Engineer: The target is a copper(I)-binding protein from Gracilimonas mengyeensis, and the site spans several strands and their neighboring loops.

The target sequence is: MIVGLTIGYTFVACSQEEKLPDVMPTLSGPEEWVRPAVKAGTSAAYFNYINELTIADTLLGVESMMAGITQVHESFKDADGMMAMKHKENVRVPAGDTLRFTQGGLHIMLMQLNEDLTEGDSVEVQLQFRQAGTFTKRLPVTSGSQ

The starting minibinder, 69 residues long, is: QNPNEGPMDEQDVELAYGYLVLVLEQNPGLDDAEVERRFFELLAEARKKKKSYQQFLRAFRRYIEEKKQ

Modelled complex:
């Protein structure tokens, strides 16, 4: 062994964060929001959740005081190649990973709304995790960058 | 998994709500309030006439295609 140098690892600085992206016109839309909707109607919440634990966790359910029914749905392509939804009762999130509620992916559905959701309102959503317990997220109602 | 070919049940209705959200996401140029109003009209009609989930989806998809003109 000619070179036994182990003075720390040179971390390869794949620092994607060092550059400002050229697409930073500052109008990429909100990352955390709830769609406007009418009373008795349906909306969805979009945000990210980081599992900061060193073990995997499982999302067991979602709730909101603003909705009679709250569910997680996942979009998929059906046998005809059309987009569709399915109910996801449990969602696993590996240690250190991000659970993403995004258009085209997982959705937190807020159904049978108790009130109108109008731009400028706030909505709370509670996530029940097996390991982390209850996480509460407050989200602005906005049209987003639709 | 068996597709539900009978009249829409509560789980089908819940999936229909999810489908509405997908449609709104994919069609930001449409008037959300108008689309939502038509969705609930078609859903209520489908439930009253004991239509299947697929029959409801076909009716709503036809409406969306017509609105995209």
């Amino acid at each position: 062994m000619i070179v036994g140098l182990t003075i720390g690892y040179t971390f390869v600085a794949c620092s994607q964060e060092e550059k400002l992206p050229d697409v930073m016109p500052t109008l990429s839309g909100p990352e955390e929001w709830v769609r406007p909707a009418v009373k008795a109607g349906t909306s969805a919440a979009y945000f990210n959740y980081i599992n900061e634990l060193t073990i995997a966790d499982t999302l067991l359910g979602v709730e909101s005081m603003m909705a009679g029914i709250t569910q997680v749905h996942e979009s998929f392509k059906d046998a005809d190649g059309m987009m569709a939804m399915k109910h996801k009762e449990n969602v696993r999130v590996p240690a250190g990973d991000t659970l993403r509620f995004t258009q085209g992916g997982l959705h937190i559905m807020l159904m049978q709304l108790n009130e109108d959701l109008t731009e400028g309102d706030s909505v709370e959503v509670q996530l029940q995790f097996r390991q982390a317990g209850t996480f509460t997220k407050r989200l602005p109602v906005t049209s987003g960058s639709q | 998994q068996n597709p539900n070919e009978g009249p829409m049940d509560e789980q089908d209705v819940e999936l229909a709500y999810g489908y509405l959200v997908l449609v709104l996401e994919q069609n930001p140029g449409l008037d959300d309030a108008e689309v939502e109003r038509r969705f609930f009209e078609l859903l209520a009609e489908a439930r009253k006439k004991k239509k299947s989930y697929q029959q409801f989806l076909r009716a709503f998809r036809r409406y969306i295609e017509e609105k995209k003109q």

Analyst: Every structure and change in binding here is computed, not measured. Each trial mutates the parent, meaning the best design so far, and is compared with it.

Engineer: Does E25I/R61Q compromise recognition of the target?

Analyst: Yes, predicted recognition suffers badly. In the parent, binder E25 on helix 1 hydrogen-bonds to target Y46 and H107, while binder R61 on helix 3 forms a salt bridge with target D78. Isoleucine cannot make those hydrogen bonds and glutamine has no charge, so either could be responsible. The variant has no reliable pose.

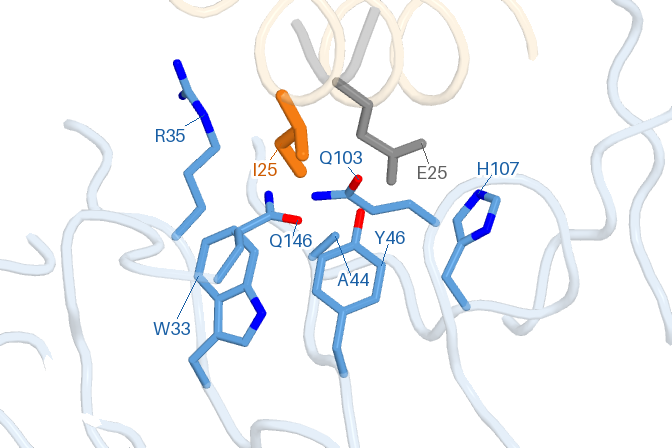
E25I near target Y46, Q103 and H107, with the old side chain gray, the new one orange and target residues blue. Only one of the repeated predictions is pictured each time, with dashes for its possible hydrogen bonds; the text goes by what most predictions agree on, which may be fewer bonds.

Engineer: Is binding lower or higher after D32E?

Analyst: Lower, by prediction. Binder D32, on helix 2, makes a salt bridge with target R35. Glutamate keeps the charge but adds a carbon, so reach may matter, although the variant's placement is too uncertain to confirm it.

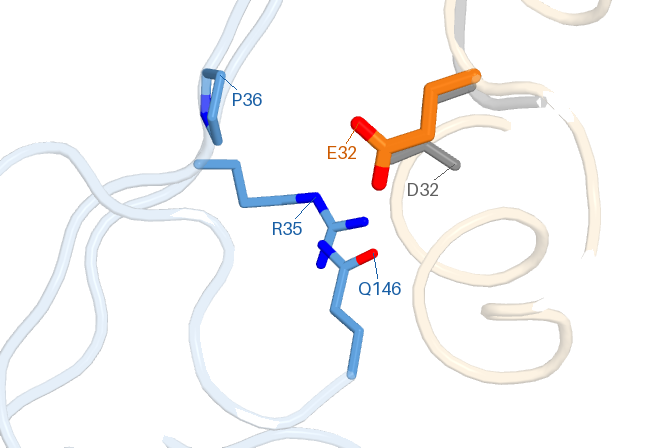
D32E laid onto the parent's pose, near target R35 and P36.

Engineer: Does the E36K variant bind less or more avidly than the parent?

Analyst: About equally avidly, as modelled. Binder E36, on helix 2, only grazes target V38, G41 and T42, and lysine finds no lasting contact. The pose differs, but there seems little to lose at this position. The parent stays.

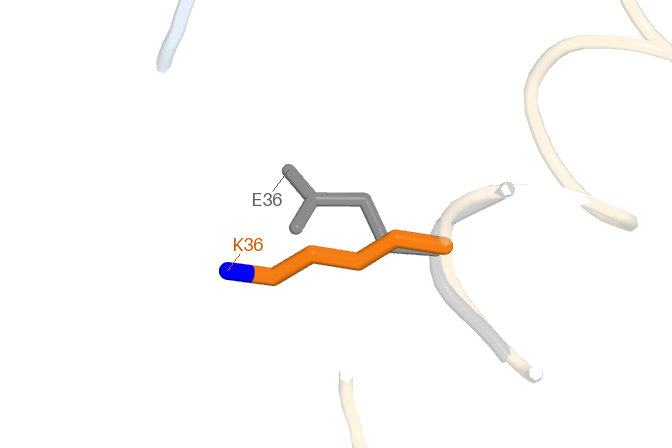
E36K, with the old binder laid onto the new pose.

Engineer: What's the verdict on V21A/E25H?

Analyst: Unfavorable: much weaker predicted binding. Binder V21, on helix 1, rests against target A44 and M109. Alanine offers less nonpolar surface, and histidine may not reproduce the hydrogen bonds of binder E25. No dependable pose emerges, and the two effects cannot be separated.

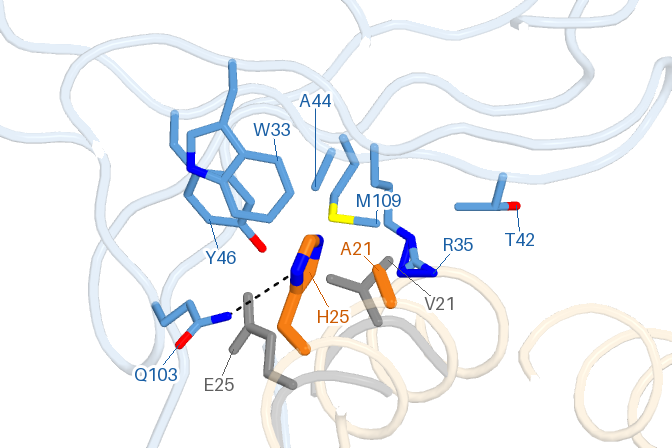
V21A/E25H near target A44, Y46, Q103 and M109.

Engineer: Is R61I an upgrade over the parent?

Analyst: No, it's a large predicted downgrade. Binder R61 lies against target M82 as well as pairing with target D78. Isoleucine lacks both its reach and its charge, and without a trustworthy pose it is unclear which matters more.

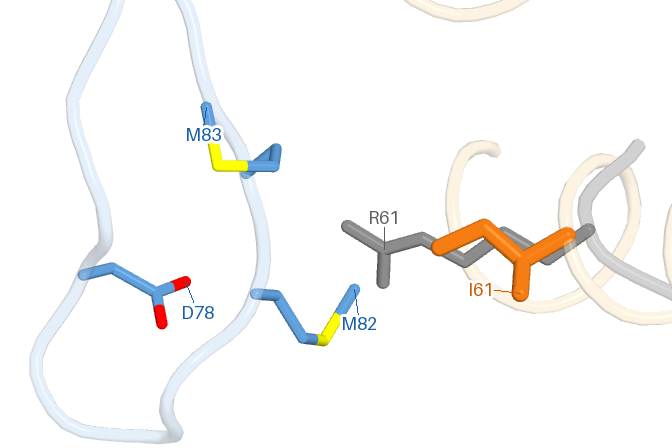
R61I near target D78, M82 and M83.

Engineer: Does L15S/R61H compromise recognition?

Analyst: Yes, modelled recognition declines. Binder L15, on helix 1, leans on target K86. Small, polar serine probably gives up that packing, while histidine is shorter than arginine and mostly uncharged. The pose is uncertain, and either mutation could contribute.

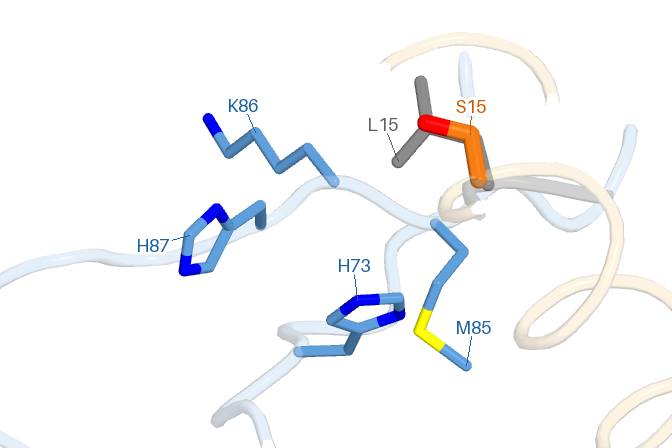
L15S near target H73, M85, K86 and H87.

Engineer: Is binding lower or higher after E14L?

Analyst: Higher, by prediction, and this becomes the parent. Binder E14, on helix 1, hydrogen-bonds to target Q71 and packs against it and target M111. Leucine keeps the packing and adds target I69, while binder Q11 picks up a hydrogen bond to target Q71. A nonpolar side chain appears to suit this largely hydrophobic patch better than a charge does.

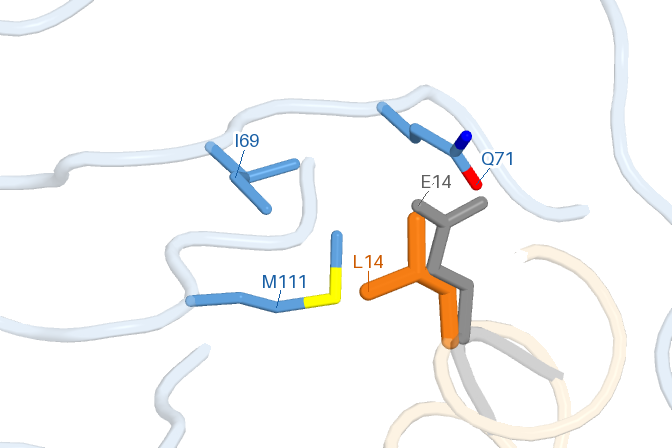
E14L near target I69, Q71 and M111.

Engineer: Does the L15M variant bind less or more avidly?

Analyst: Far less avidly, as computed. In this parent, binder L15 contacts target H73, K86 and H87. Methionine retains only K86, and binder L14 loses its packing against target Q71. Branched leucine may seat this stretch of helix better than a flexible, unbranched chain.

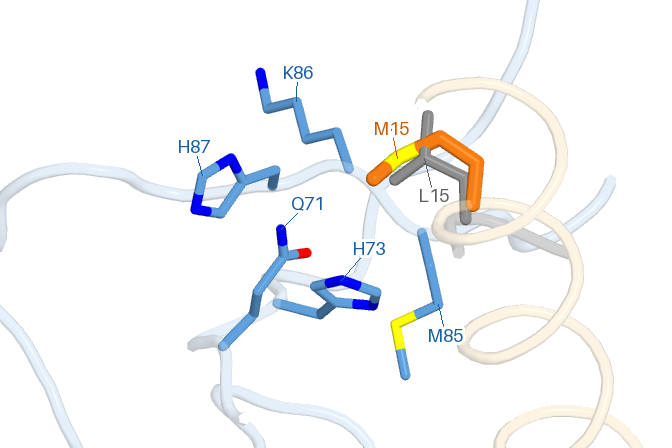
L15M near target Q71, H73, K86 and H87.

Engineer: What's the verdict on Q11N/E25A?

Analyst: Unfavorable: binding is expected to be much weaker. Here binder E25 hydrogen-bonds to target Y46, H107 and the G104 backbone, which alanine's side chain cannot do. Asparagine may also fall short of target Q71, the partner of binder Q11. The variant cannot be placed reliably, and neither mutation is isolated.

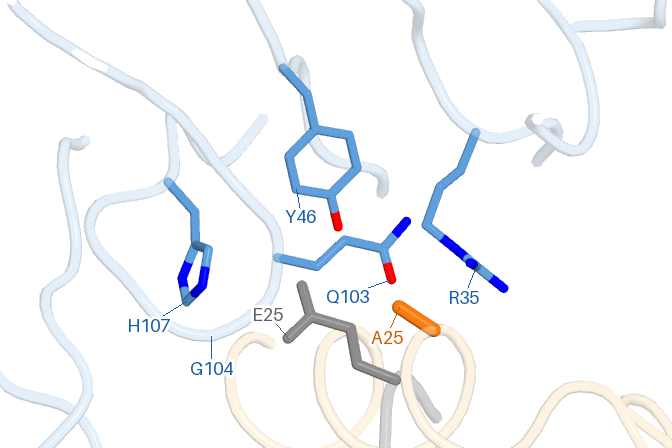
E25A near target Y46, Q103, G104 and H107.

Engineer: Is L14F/E36D an upgrade?

Analyst: Yes, a predicted upgrade, and both mutations carry forward. Binder F14 meets the same target residues as leucine, I69, Q71 and M111, perhaps covering them more fully. Binder D36 brushes target V38, where glutamate has no stable contact, and binder Q11 gains packing against target H87. Neither mutation can take the credit alone.

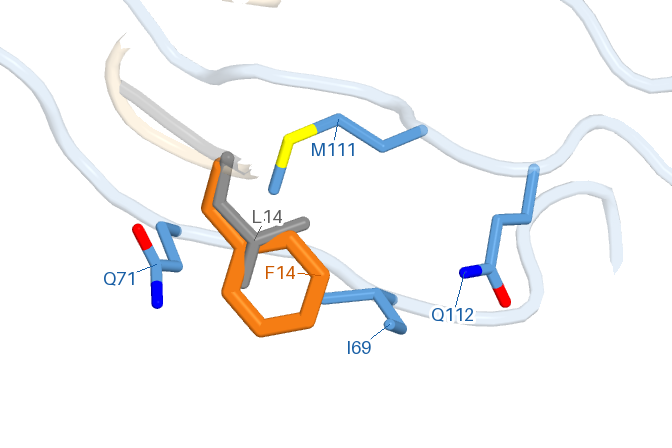
L14F near target I69, Q71 and M111.

Engineer: Does Q11F compromise recognition?

Analyst: Yes, severely, in the prediction. Binder Q11, on helix 1, hydrogen-bonds to target Q71 and rests on target H87. Phenylalanine cannot supply that bond and may be too bulky, though there is no credible pose to show it.

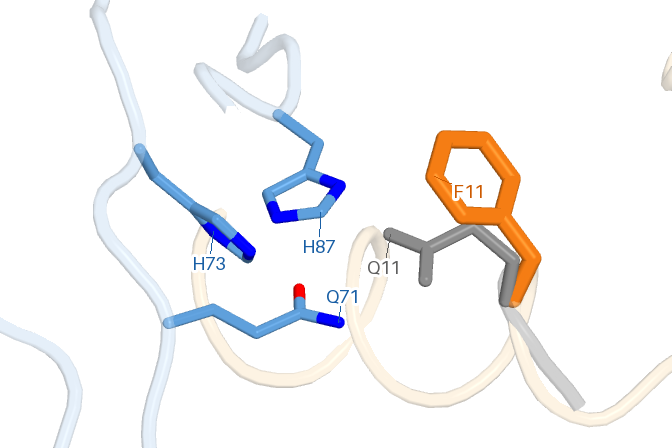
Q11F laid onto the parent's pose, near target Q71, H73 and H87.

Engineer: Is binding lower or higher after Y17Q?

Analyst: Higher, as modelled, making this the new parent. Binder Y17, on helix 1, sits against target T42 and M111. Glutamine keeps both contacts and adds a hydrogen bond to T42, while binder D36 gains one to that residue's backbone. The slimmer side chain may let both polar groups settle around the threonine.

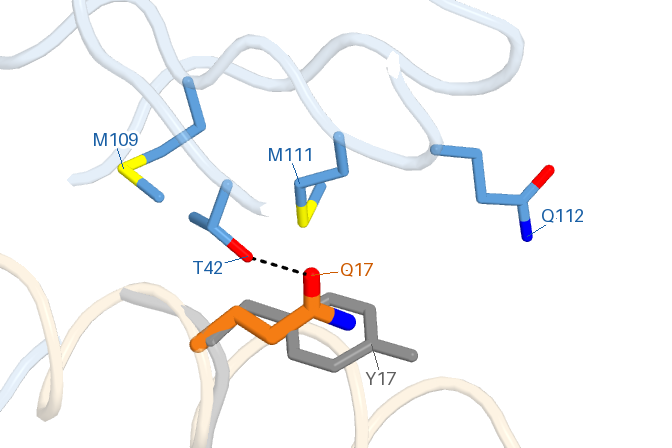
Y17Q near target T42, M109 and M111.

Engineer: Does the F14N/L22F variant bind less or more avidly?

Analyst: Much less avidly, by prediction. Asparagine loses the contact between binder F14 and target I69. Binder L22, on helix 1, fits against target S75, M83, A84 and M85, whereas phenylalanine touches only the methionines. Binder E25 gains a salt bridge to target R35 but loses its bond to target H107, and binder Q11 and D36 also lose contacts. The pair seems to unsettle the wider interface.

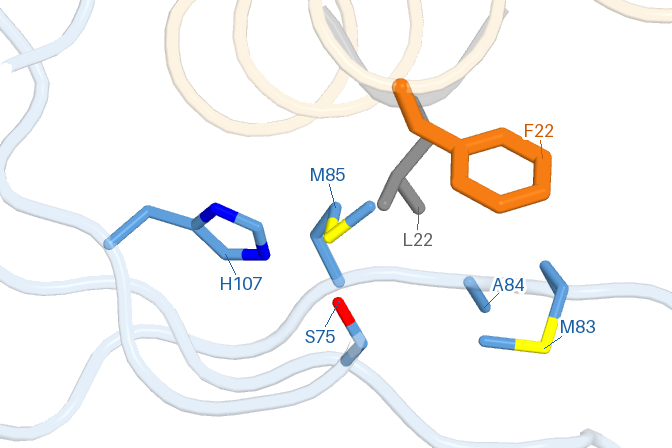
L22F near target S75, M83, A84 and M85.

Engineer: What's the verdict on V21L?

Analyst: Unfavorable: weaker computed binding. Leucine keeps valine's contacts with target A44 and M109 and adds target R35, but binder D36 loses its bond to the target T42 backbone. The extra bulk may shift the binder enough to outweigh the added contact.

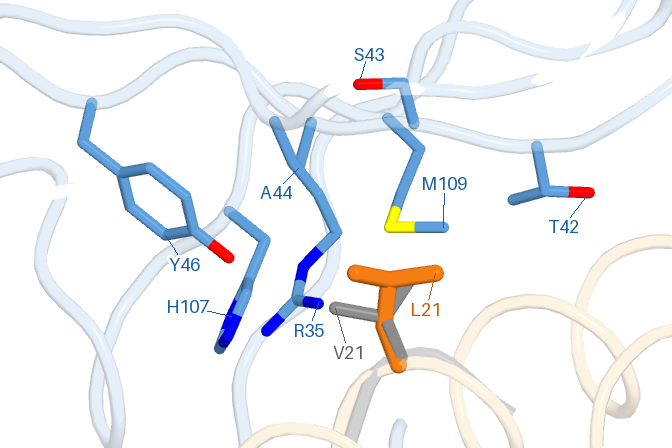
V21L near target R35, T42, A44 and M109.

Engineer: Is F14K/L15M an upgrade?

Analyst: No, it's a steep predicted downgrade. Lysine only skims target Q71, giving up phenylalanine's packing, and methionine holds none of leucine's contacts with target M85, K86 and H87. Binder Q11 also loses both partners, and new contacts at binder V21, L24 and D32 apparently do not compensate. A charge probably suits the hydrophobic patch poorly, but L15M may share the blame.

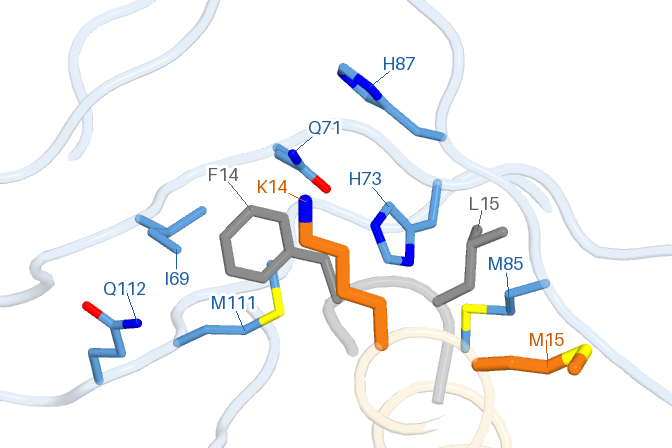
F14K/L15M near target I69, Q71, M85, H87 and M111.

Engineer: Does Y19R compromise recognition?

Analyst: Yes, predicted recognition falls sharply. Binder Y19, on helix 1, has only glancing contact with target M83 and M85, and the variant has no reliable pose. The contacts do not explain so large a loss.

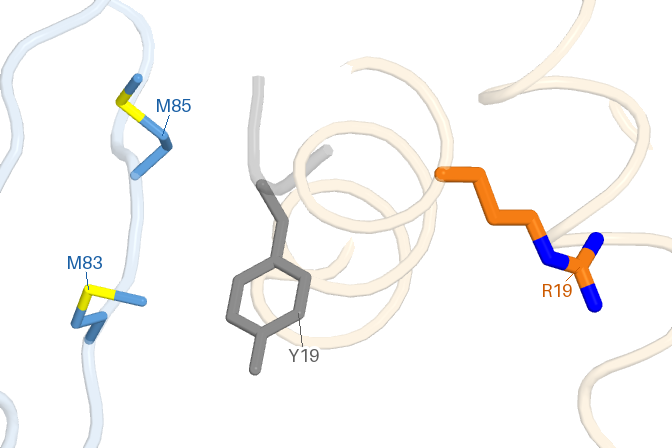
Y19R laid onto the parent's pose, near target M83 and M85.

Engineer: Is binding lower or higher after F14L/L24P?

Analyst: Far lower, as computed. Leucine keeps phenylalanine's partners, and proline packs against target R35, which binder L24 hardly reaches. Some contacts appear, including the salt bridge from binder R61 to target D78, but binder D32 loses its bridge to target R35, and binder Q11 and L22 lose some packing. Since leucine serves at position 14 in an earlier parent, proline distorting helix 1 is plausible, though this trial does not isolate it.

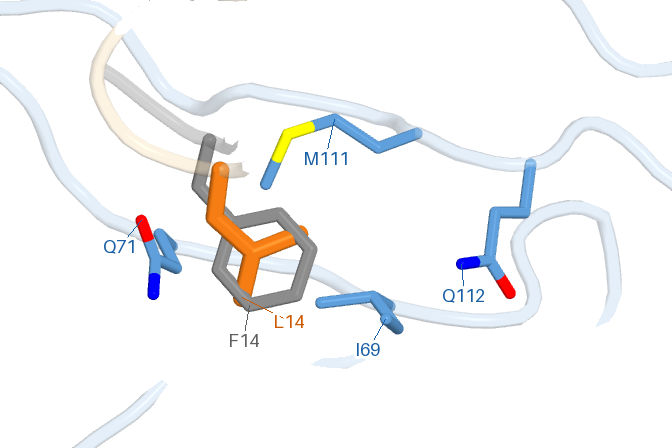
F14L near target I69, Q71 and M111.

Engineer: Does the Q17M variant bind less or more avidly?

Analyst: Far less avidly, in the prediction. Methionine still lies against target T42 and M111, but the hydrogen bonds from binder Q17 and D36 to target T42 both disappear. As with tyrosine, packing alone seems a poor substitute for glutamine's polar contact.

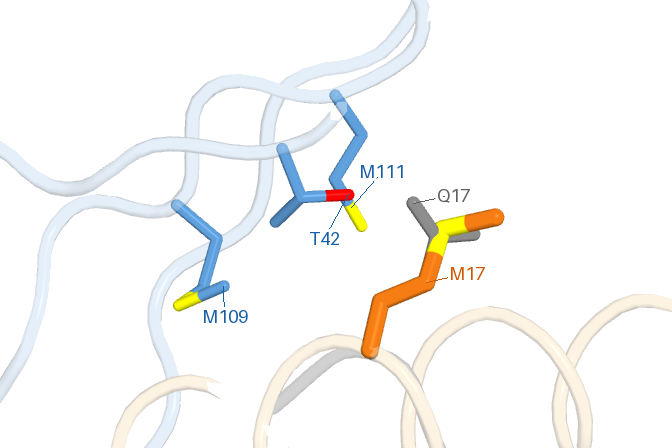
Q17M near target T42, M109 and M111.

Engineer: What's the verdict on L15M alone in this parent?

Analyst: Unfavorable: weaker predicted binding. Leucine's packing against target M85, K86 and H87 gives way to faint contact with target H73 and M85. Binder Q11 loses both partners, and binder L22 loses target S75. This again suggests that shape matters here as well as hydrophobicity.

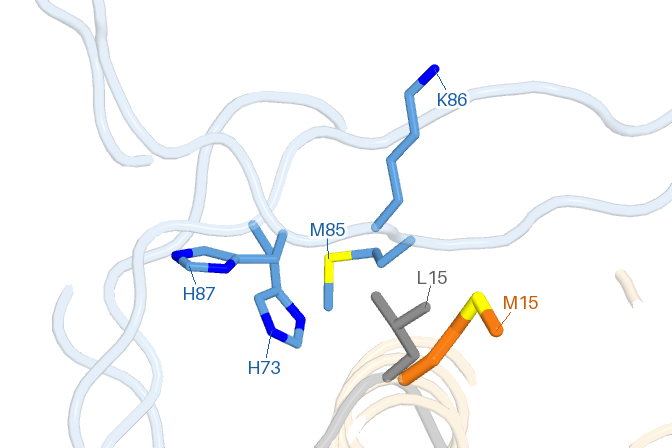
L15M near target H73, M85, K86 and H87.

Engineer: Which design is best overall?

Analyst: The one carrying E14F/Y17Q/E36D relative to the start. Its predicted binding is far better, and its interface is modelled with confidence.

Its sequence is: QNPNEGPMDEQDVFLAQGYLVLVLEQNPGLDDAEVDRRFFELLAEARKKKKSYQQFLRAFRRYIEEKKQ

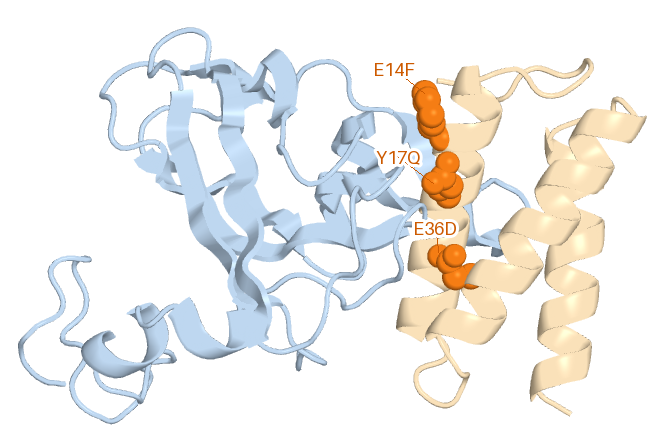
The final complex, with the target pale blue, the binder pale orange and the E14F/Y17Q/E36D side chains as orange spheres.

Engineer: What does this target want from a binder?

Analyst: The predictions favor a helix with closely fitted nonpolar side chains: binder F14 on target I69 and M111, binder L15 along target M85 to H87, compact binder V21 on target A44 and M109, and binder L22 against target S75 and M83 to M85.

Around these, they favor polar groups of suitable reach: binder Q11 for target Q71, binder Q17 and D36 for target T42, binder E25 for target Y46, G104 and H107, and binder D32 for target R35. They also favor keeping binder Y19, despite its slight contact, and R61, which in the final design rests on target M82 without its original salt bridge. The evidence for binder L22, E25 and D36 comes from contacts and paired mutations, so it is less direct.

In the binder, the predictions disfavor charged or small polar residues at 14, methionine at 15 or 17, added bulk at 11 or 21, a longer acid at 32, and probably proline within helix 1.